A minibinder against a halobacterial DUF726 protein

The starting design is a 79-residue minibinder that rests its N-terminal loop and first helix against the target, a DUF726 domain-containing protein from Halobacteria. All structures here are models, and the effects on binding are computed estimates that no experiment has tested.

Target sequence: MRRRTFLTGAAATTTAVAGTGIASAGGDGNDELDAPTDYPGVSTRDHFEINWYGAVERVEGTYSYDSRGDWETYDDGDELMLFVHGWRTEDDDDGDIDGAYTAEEALVEQGYDPTGAVYTWDADKGGGVDDGWYEAQEIAAENGPKLANFLLDWQAEDGRPVRVVAHSLGAQVVCEAAKNLSAWGHSDVVESLVLVGGAADNEALAVDGEYGPGLADAAETVLNCYKTDDSVLEWAYSLGELNAAVGETGVDGTPPANMTEVDVTDVVPDHYSYPELKADGGCMDVVVEHW

Starting design: RRRFKFPELANDPAAAEYRVRAYQLLAQVEDVDDDLLTPEQRQRIEAFQRGEYPDAGSEEGRQALADLERDVEELRRLA

Predicted structure:
């Protein structure tokens, strides 16, 4: 997904509405690095289709996932960092791997040197007046069991600690994965779940919400980095959502006991910058400090 | 330790369903008193916990999962 188009891309409609091109110019932090083309990943790309009457249809197994890239060549860390990308990120322009690689390099800059990988999924299917937003949310939910199964496979086969960093709608994938892990009876499967600019219902992450109990069970710690003026989240959640995004407001309610929330409004310049290098306005120093 | 066999685990839907069922079953007996396990049940449960189970597509694999399900049912009745 091209980030400048996405600041406006969720906002392709918003660009027509805003009329103030300056919102995207102010320190937008759209500086992604170029990943190796064989950067490792978990892929559920093309597991979903939009059928002839416009509905999301899963065309692969409920729990199955594919590999991409070269896991052996790049497996040099003591921990896995898995980056879950957000809405409209595409694989055919390398947006998925470039985003994950940038997050890894930003973490390395801050002194954390993992084996990095991307979780790449059908965040760019659908269309219509919402530009595929509701289709992507449905697909994100159905990725929950797939990610949950990968995390358990990793625990069984390898066992090194895993830290998951989720951006934007990737937060919903991670919340759904944690919900599945908890429902399956598993706890502390991951060392850390980090949400940056998370696109999930802010009430859902409370202890009495849909995702709160799963987050409490599935991870040792949870970190929510939120930005109160995240204009992409504000726009996306004005489309018909009842509540605001957790990445805009933090949790609305009592957060799980294992969750820390950090307001990064004055650090991160826009929706795309959270996982970038510090000079580009990223908040990976906050993340590493929490770890 | 670093034995992740990504291609062997990743893209077979039947194998993925097998593993998830095993994970669910193991969770149901995680807190069972170790003294309740027979040596045979312990060996099977530990093999599944280590990911050392027969090929999901084989008769041996299907039988191993069926045996694990029986173990879990029996152990839950005792607990």
């Amino acid at each position: 997904m091209r980030r400048r188009t996405f600041l406006t891309g969720a906002a392709a409609t918003t660009t027509a509405v805003a009329g103030t091109g300056i919102a995207s110019a102010g320190g937008d932090g759209n500086d992604e690095l170029d990943a190796p083309t064989d950067y490792p990943g978990v892929s559920t790309r093309d597991h979903f289709e939009i059928n002839w009457y416009g509905a999301v249809e899963r065309v692969e197994g409920t729990y199955s996932y594919d590999s991409r890239g070269d896991w052996e060549t790049y497996d040099d860390g003591d921990e896995l960092m898995l980056f879950v990308h957000g809405w409209r990120t595409e694989d055919d322009d390398d947006g998925d791997i470039d985003g994950a690689y940038t997050a890894e390099e930003a973490l390395v800059e801050q002194g954390y040197d993992p084996t990095g990988a991307v979780y790449t999924w059908d965040a760019d299917k659908g269309g219509g007046v919402d530009d595929g937003w509701y289709e992507a949310q449905e697909i994100a939910a159905e990725n929950g069991p797939k990610l949950a199964n990968f995390l358990l496979d990793w625990q069984a086969e390898d066992g090194r600690p895993v830290r998951v960093v989720a951006h934007s709608l990737g937060a919903q994938v991670v919340c759904e994965a944690a919900k599945n892990l908890s429902a399956w009876g598993h706890s502390d499967v991951v060392e850390s779940l980090v949400l940056v600019g998370g696109a999930a219902d802010n009430e859902a992450l409370a202890v009495d919400g849909e995702y709160g109990p799963g987050l409490a069970d599935a991870a040792e710690t949870v970190l929510n980095c939120y930005k109160t003026d995240d204009s992409v989240l504000e726009w996306a959640y004005s489309l018909g959502e009842l509540n605001a995004a957790v990445g805009e407001t933090g949790v609305d309610g009592t957060p799980p006991a294992n969750m820390t929330e950090v307001d990064v409004t004055d650090v991160v310049p826009d929706h795309y910058s959270y996982p970038e290098l510090k000079a580009d306005g990223g908040c990976m120093d906050v993340v590493v400090e929490h770890w | 330790r670093r034995r992740f066999k990504f291609p062997e685990l990743a893209n077979d839907p039947a194998a993925a369903e097998y593993r998830v069922r095993a994970y669910q079953l193991l969770a149901q007996v995680e807190d069972v008193d170790d003294d309740l396990l027979t040596p045979e049940q312990r060996q099977r449960i530990e093999a599944f916990q280590r990911g050392e189970y027969p090929d999901a597509g084989s008769e041996e694999g299907r039988q191993a999962l069926a045996d694990l399900e029986r173990d879990v049912e029996e152990l839950r009745r005792l607990a």

In the binder's loop, Phe4 and Phe6 cover an aromatic patch formed by target Tyr65, Trp71, Phe150 and Trp154, and Asn11 makes a backbone hydrogen bond with target Tyr65. Along the helix, Ala16 and Val20 lie against target Tyr63, Arg19 and Tyr23 both engage target Asp153, and Ala27 meets target Gly185 and His186.

Candidate 1. R3H+F6L+E17F makes binding far less likely, by the model, and leaves no reliable pose. In the starting design, Arg3 grazes target Glu157 and Asp158, Phe6 fills the aromatic patch, and Glu17 rests on target Tyr63. Losing the Phe6 ring could be costly, but the three changes cannot be judged separately.

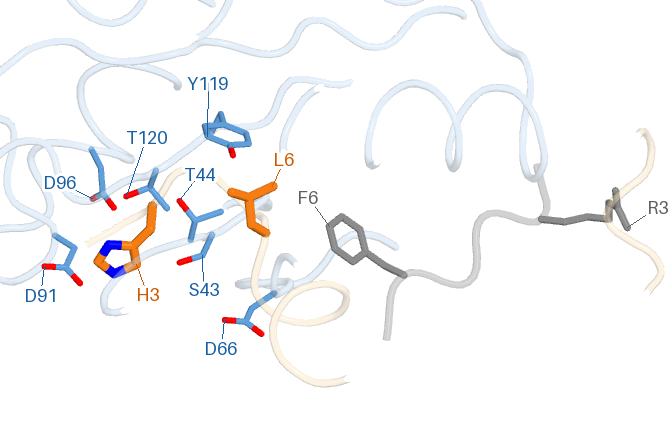
R3H+F6L overlaid on the earlier pose, with old side chains gray, new ones orange and target residues, including Asp66, Asp91 and Tyr119, blue. Here and below, any dashes link polar atoms that lie close in one sampled model; the text counts only contacts that most of the models share.

Candidate 2. With Y23M+A27S, computed binding drops sharply. Tyr23 packs against target Leu152, Asp153 and Ala156 and hydrogen-bonds to Asp153, a bond methionine cannot donate. Serine also adds a hydroxyl beside target Gly185 and His186. Either could matter, and the model finds no dependable placement to examine.

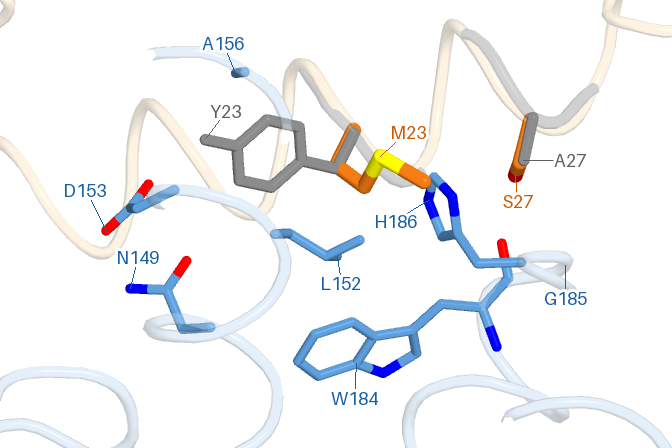
Y23M+A27S overlaid on the earlier pose, near target Leu152, Asp153 and His186.

Candidate 3. F4W+R19Y sends computed binding far down, with no trustworthy pose. Tryptophan needs more room than Phe4 takes among target Phe150, Trp154 and their neighbors, while tyrosine cannot keep Arg19's salt bridge to target Asp153. Both are plausible causes.

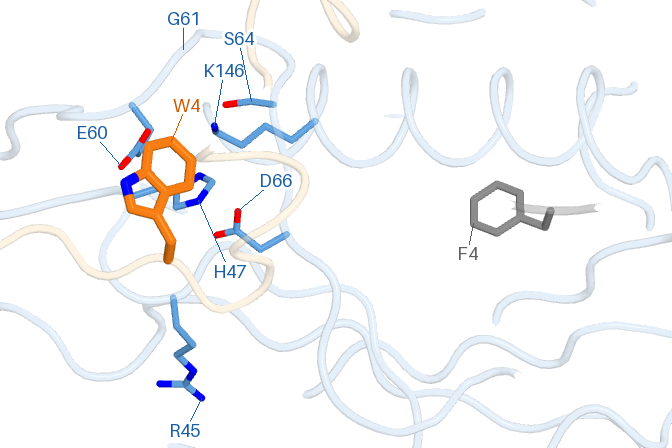
F4W overlaid on the earlier pose, with target Arg45, His47 and Asp66.

Candidate 4. A27E alone leaves the design much less likely to bind, and the model cannot place it with confidence. Alanine's methyl group already reaches target Gly185 and His186, so a long, charged side chain probably has too little room.

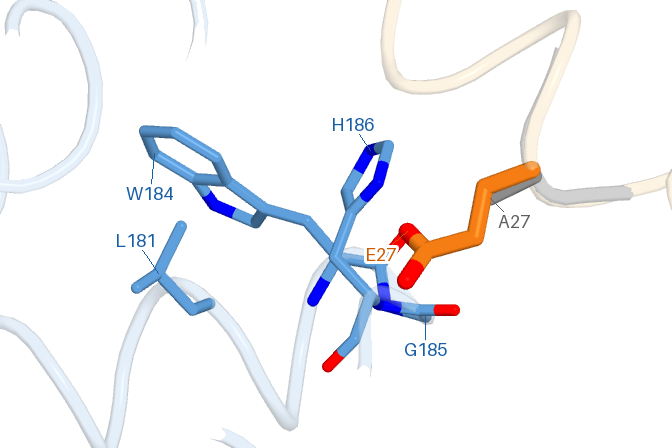
A27E overlaid on the earlier pose, beside target Trp184, Gly185 and His186.

Candidate 5. For R19E+Q24W+A27R, computed binding falls steeply and no convincing pose emerges. Glu19 would put a negative charge where arginine pairs with target Asp153. The other changes add bulk where Gln24 meets target Trp184 and Ala27 meets target Gly185. Repulsion, crowding or both may be responsible.

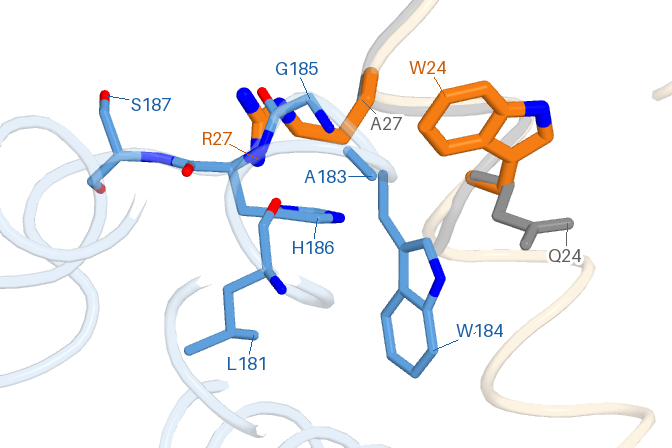
Q24W+A27R overlaid on the earlier pose, near target Trp184, Gly185 and His186.

Candidate 6. F6N makes binding much less likely, by the model, with no settled pose. Phe6 nestles against target Tyr65, Ser67, Trp71 and Phe150. A small polar amide is presumably a poor partner for this largely nonpolar surface.

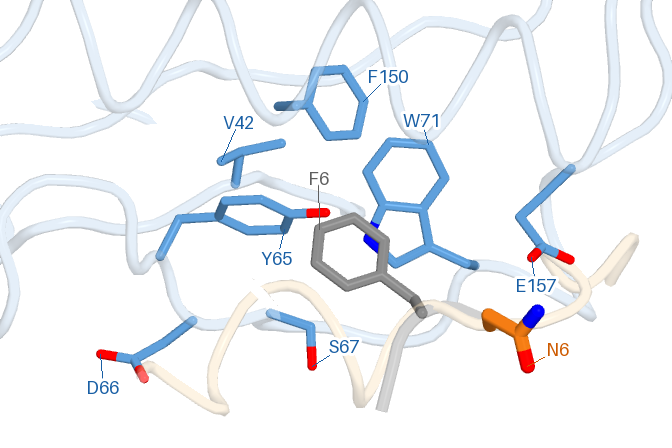
F6N overlaid on the earlier pose, among target Tyr65, Trp71 and Phe150.

Candidate 7. With A27G+E30Q, computed binding rises sharply, and this design becomes the current lead. Gly27 only brushes target Trp184, Gly185 and His186, while Gln30 comes lightly against that same loop, which Glu30 does not steadily reach. Binder Arg3 also gains contact with target Arg160. Removing a methyl group and a negative charge may let the binder settle more comfortably, though neither change is tested alone.

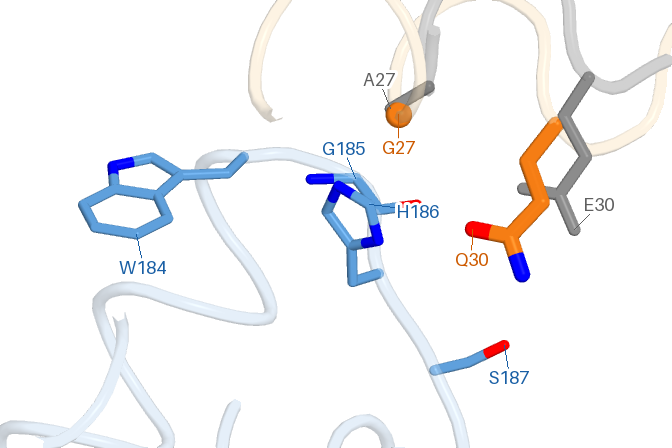
A27G+E30Q beside target Trp184, Gly185, His186 and Ser187.

Candidate 8. R1K+F6M+A10G leaves computed binding about level, so the current lead stays. Met6 keeps phenylalanine's contacts with target Tyr65, Ser67 and Trp71, suggesting that a flexible hydrophobic chain can serve here. Gly10 forms a backbone hydrogen bond with target Tyr65, and Lys1, like the arginine before it, hardly touches the target. Small gains and losses could be canceling.

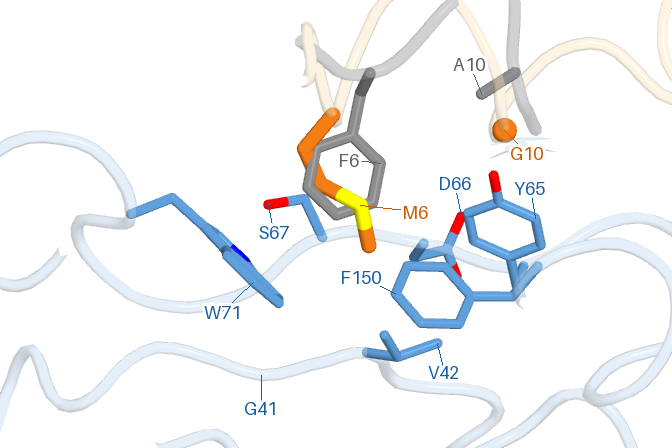
F6M+A10G with target Tyr65, Ser67, Trp71 and Phe150.

Candidate 9. F4W+A16M takes computed binding far below that of the current lead. Trp4 stays in the aromatic patch and reaches target Trp71, and Met16 touches target Tyr63 and Ser64 as alanine does. However, binder Arg3, Pro13 and Val20 lose packing against target Asp75, Gly61 and Asn149, respectively. The larger side chains may prop the surfaces apart.

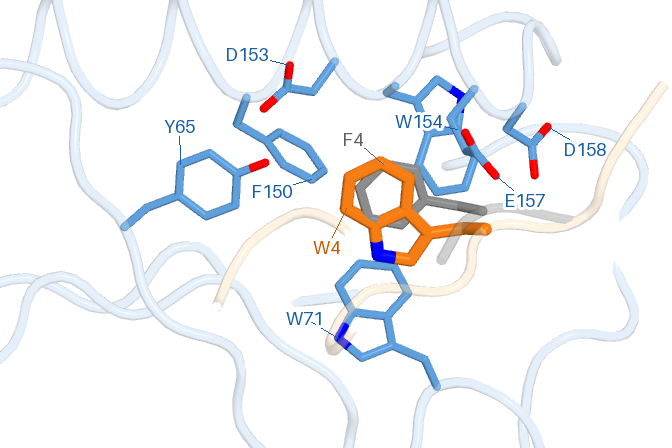
F4W among target Trp71, Phe150, Trp154 and Glu157.

Candidate 10. Computed binding goes up with L9D, which joins the current lead. Neither leucine nor aspartate makes steady contact with the target, so the effect appears indirect. Binder Phe6 regains target Phe150, and the backbones of Ala10 and Asn11 hydrogen-bond to target Tyr65, although Arg3 packs less against target Asp75. Aspartate may favor a loop shape that presents its neighbors well.

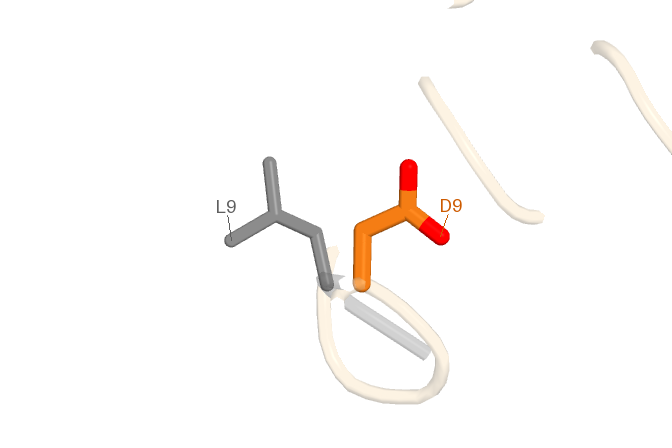
L9D, with no target residue close enough to be drawn.

Candidate 11. R3P+V20E is far less likely to bind than the current lead, by the model. Pro3 packs against target Glu72 and Asp75 but gives up arginine's salt bridge to Asp75 and hydrogen bond to Gly77. Glu20 loses valine's contact with target Asn149 and brings a charge against the rings of Tyr63 and Trp184, probably an unfavorable setting. The pose shifts, and Phe4 loses its backbone hydrogen bond to target Asp158.

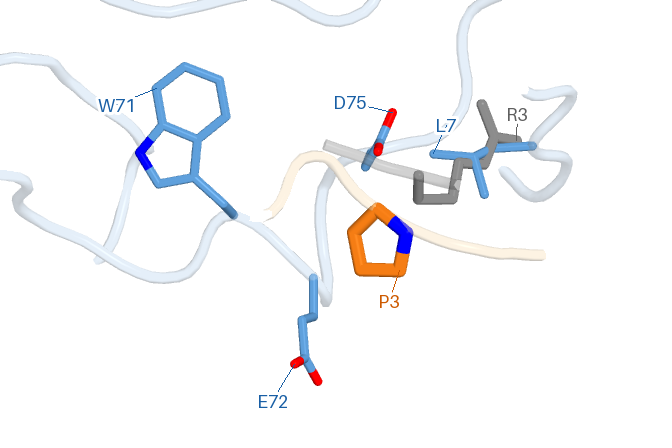
R3P near target Trp71, Glu72 and Asp75, with the old binder overlaid on the new pose.

Candidate 12. R3Y+E8P+A10V raises computed binding, and all three changes enter the current lead. Tyr3 packs on target Glu72 and Asp75, giving up the salt bridge but removing a positive charge near target Arg160, which binder Arg2 now approaches. Arg1 gains hydrogen bonds to the backbone of target Glu72 and Thr73, while Phe4 loses its bond to target Asp158. Val10 keeps alanine's contacts with target Tyr65, and Pro8, off the interface, may stiffen the loop. The credit cannot be divided, but the Arg3 salt bridge seems dispensable.

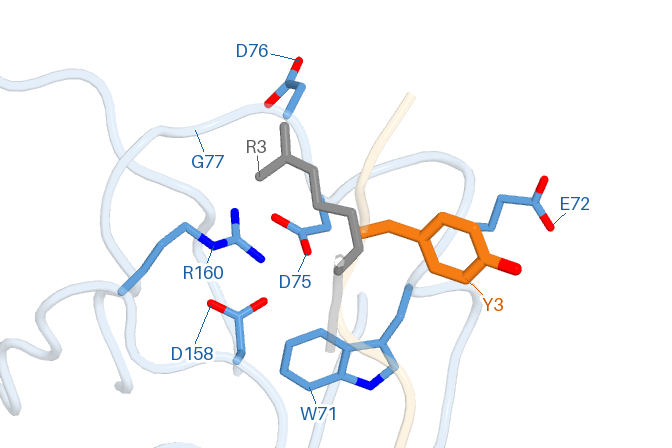
R3Y near target Glu72, Asp75 and Arg160.

Candidate 13. With N11E+R19K+Q49S, computed binding goes down a long way. Glu11 loses asparagine's backbone hydrogen bond to target Tyr65. Lys19 keeps the salt bridge to target Asp153 but lacks arginine's packing there, and position 49 only skims target Ala156 either way. The pose shifts, costing Arg1 its bonds to target Glu72 and Thr73. The changes at 11 and 19 are the likelier causes.

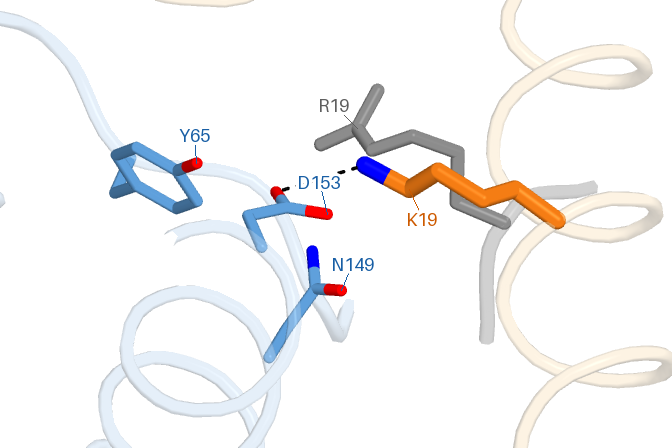
R19K with target Tyr65, Asn149 and Asp153.

Candidate 14. G27D makes the design much less likely to bind, by the model. Aspartate presses on target Gly185 and His186, which glycine merely brushes. Binder Tyr23 gains contact with target Ala156 but loses its hydrogen bond to the Asp153 backbone, and distant Phe6 loses target Val42. As with glutamate here, added bulk and charge probably unsettle the helix's fit.

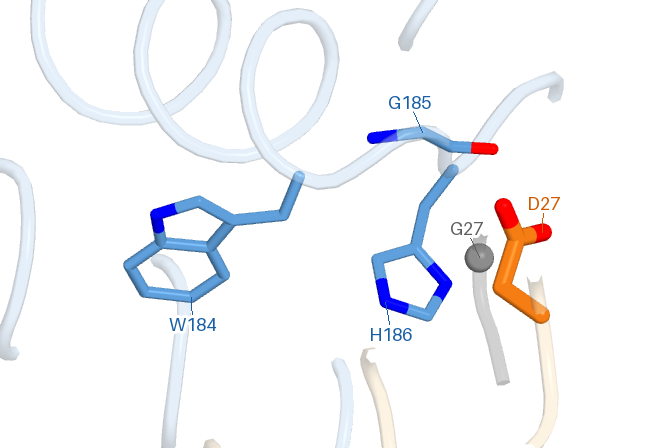
G27D beside target Trp184, Gly185 and His186.

The best design overall is candidate 12, carrying R3Y+E8P+L9D+A10V+A27G+E30Q. Its computed binding is far above that of the start, and its interface is modeled with confidence.

Final design: RRYFKFPPDVNDPAAAEYRVRAYQLLGQVQDVDDDLLTPEQRQRIEAFQRGEYPDAGSEEGRQALADLERDVEELRRLA

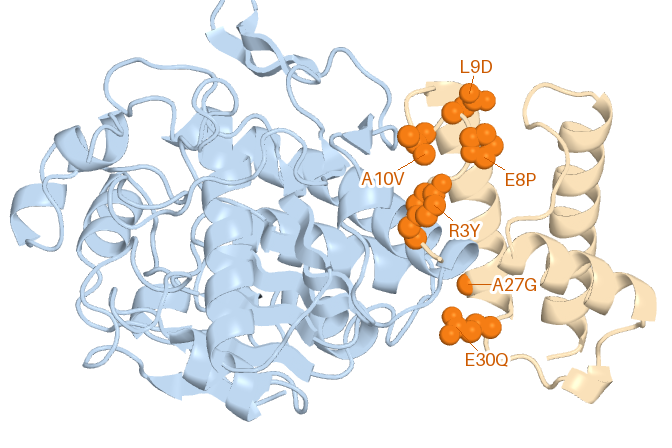
The final complex, with the target pale blue, the binder pale orange and side chains that differ from the start as orange spheres.

For this target, the predictions favor phenylalanines at binder positions 4 and 6 on the aromatic patch, with methionine apparently tolerated at 6. They favor a loop whose backbone at 10 and 11 bonds to target Tyr65, helped by Asp9. On the helix, the preferred pattern is a small residue at 16, nonpolar valine at 20, Arg19 and Tyr23 engaging target Asp153, and glycine at 27 with glutamine at 30, although much of this evidence comes from combined changes. The model most clearly disfavors polar asparagine at 6 and acidic side chains at 27. Extra bulk at 4 or 16 and a charge at 20 also look best avoided.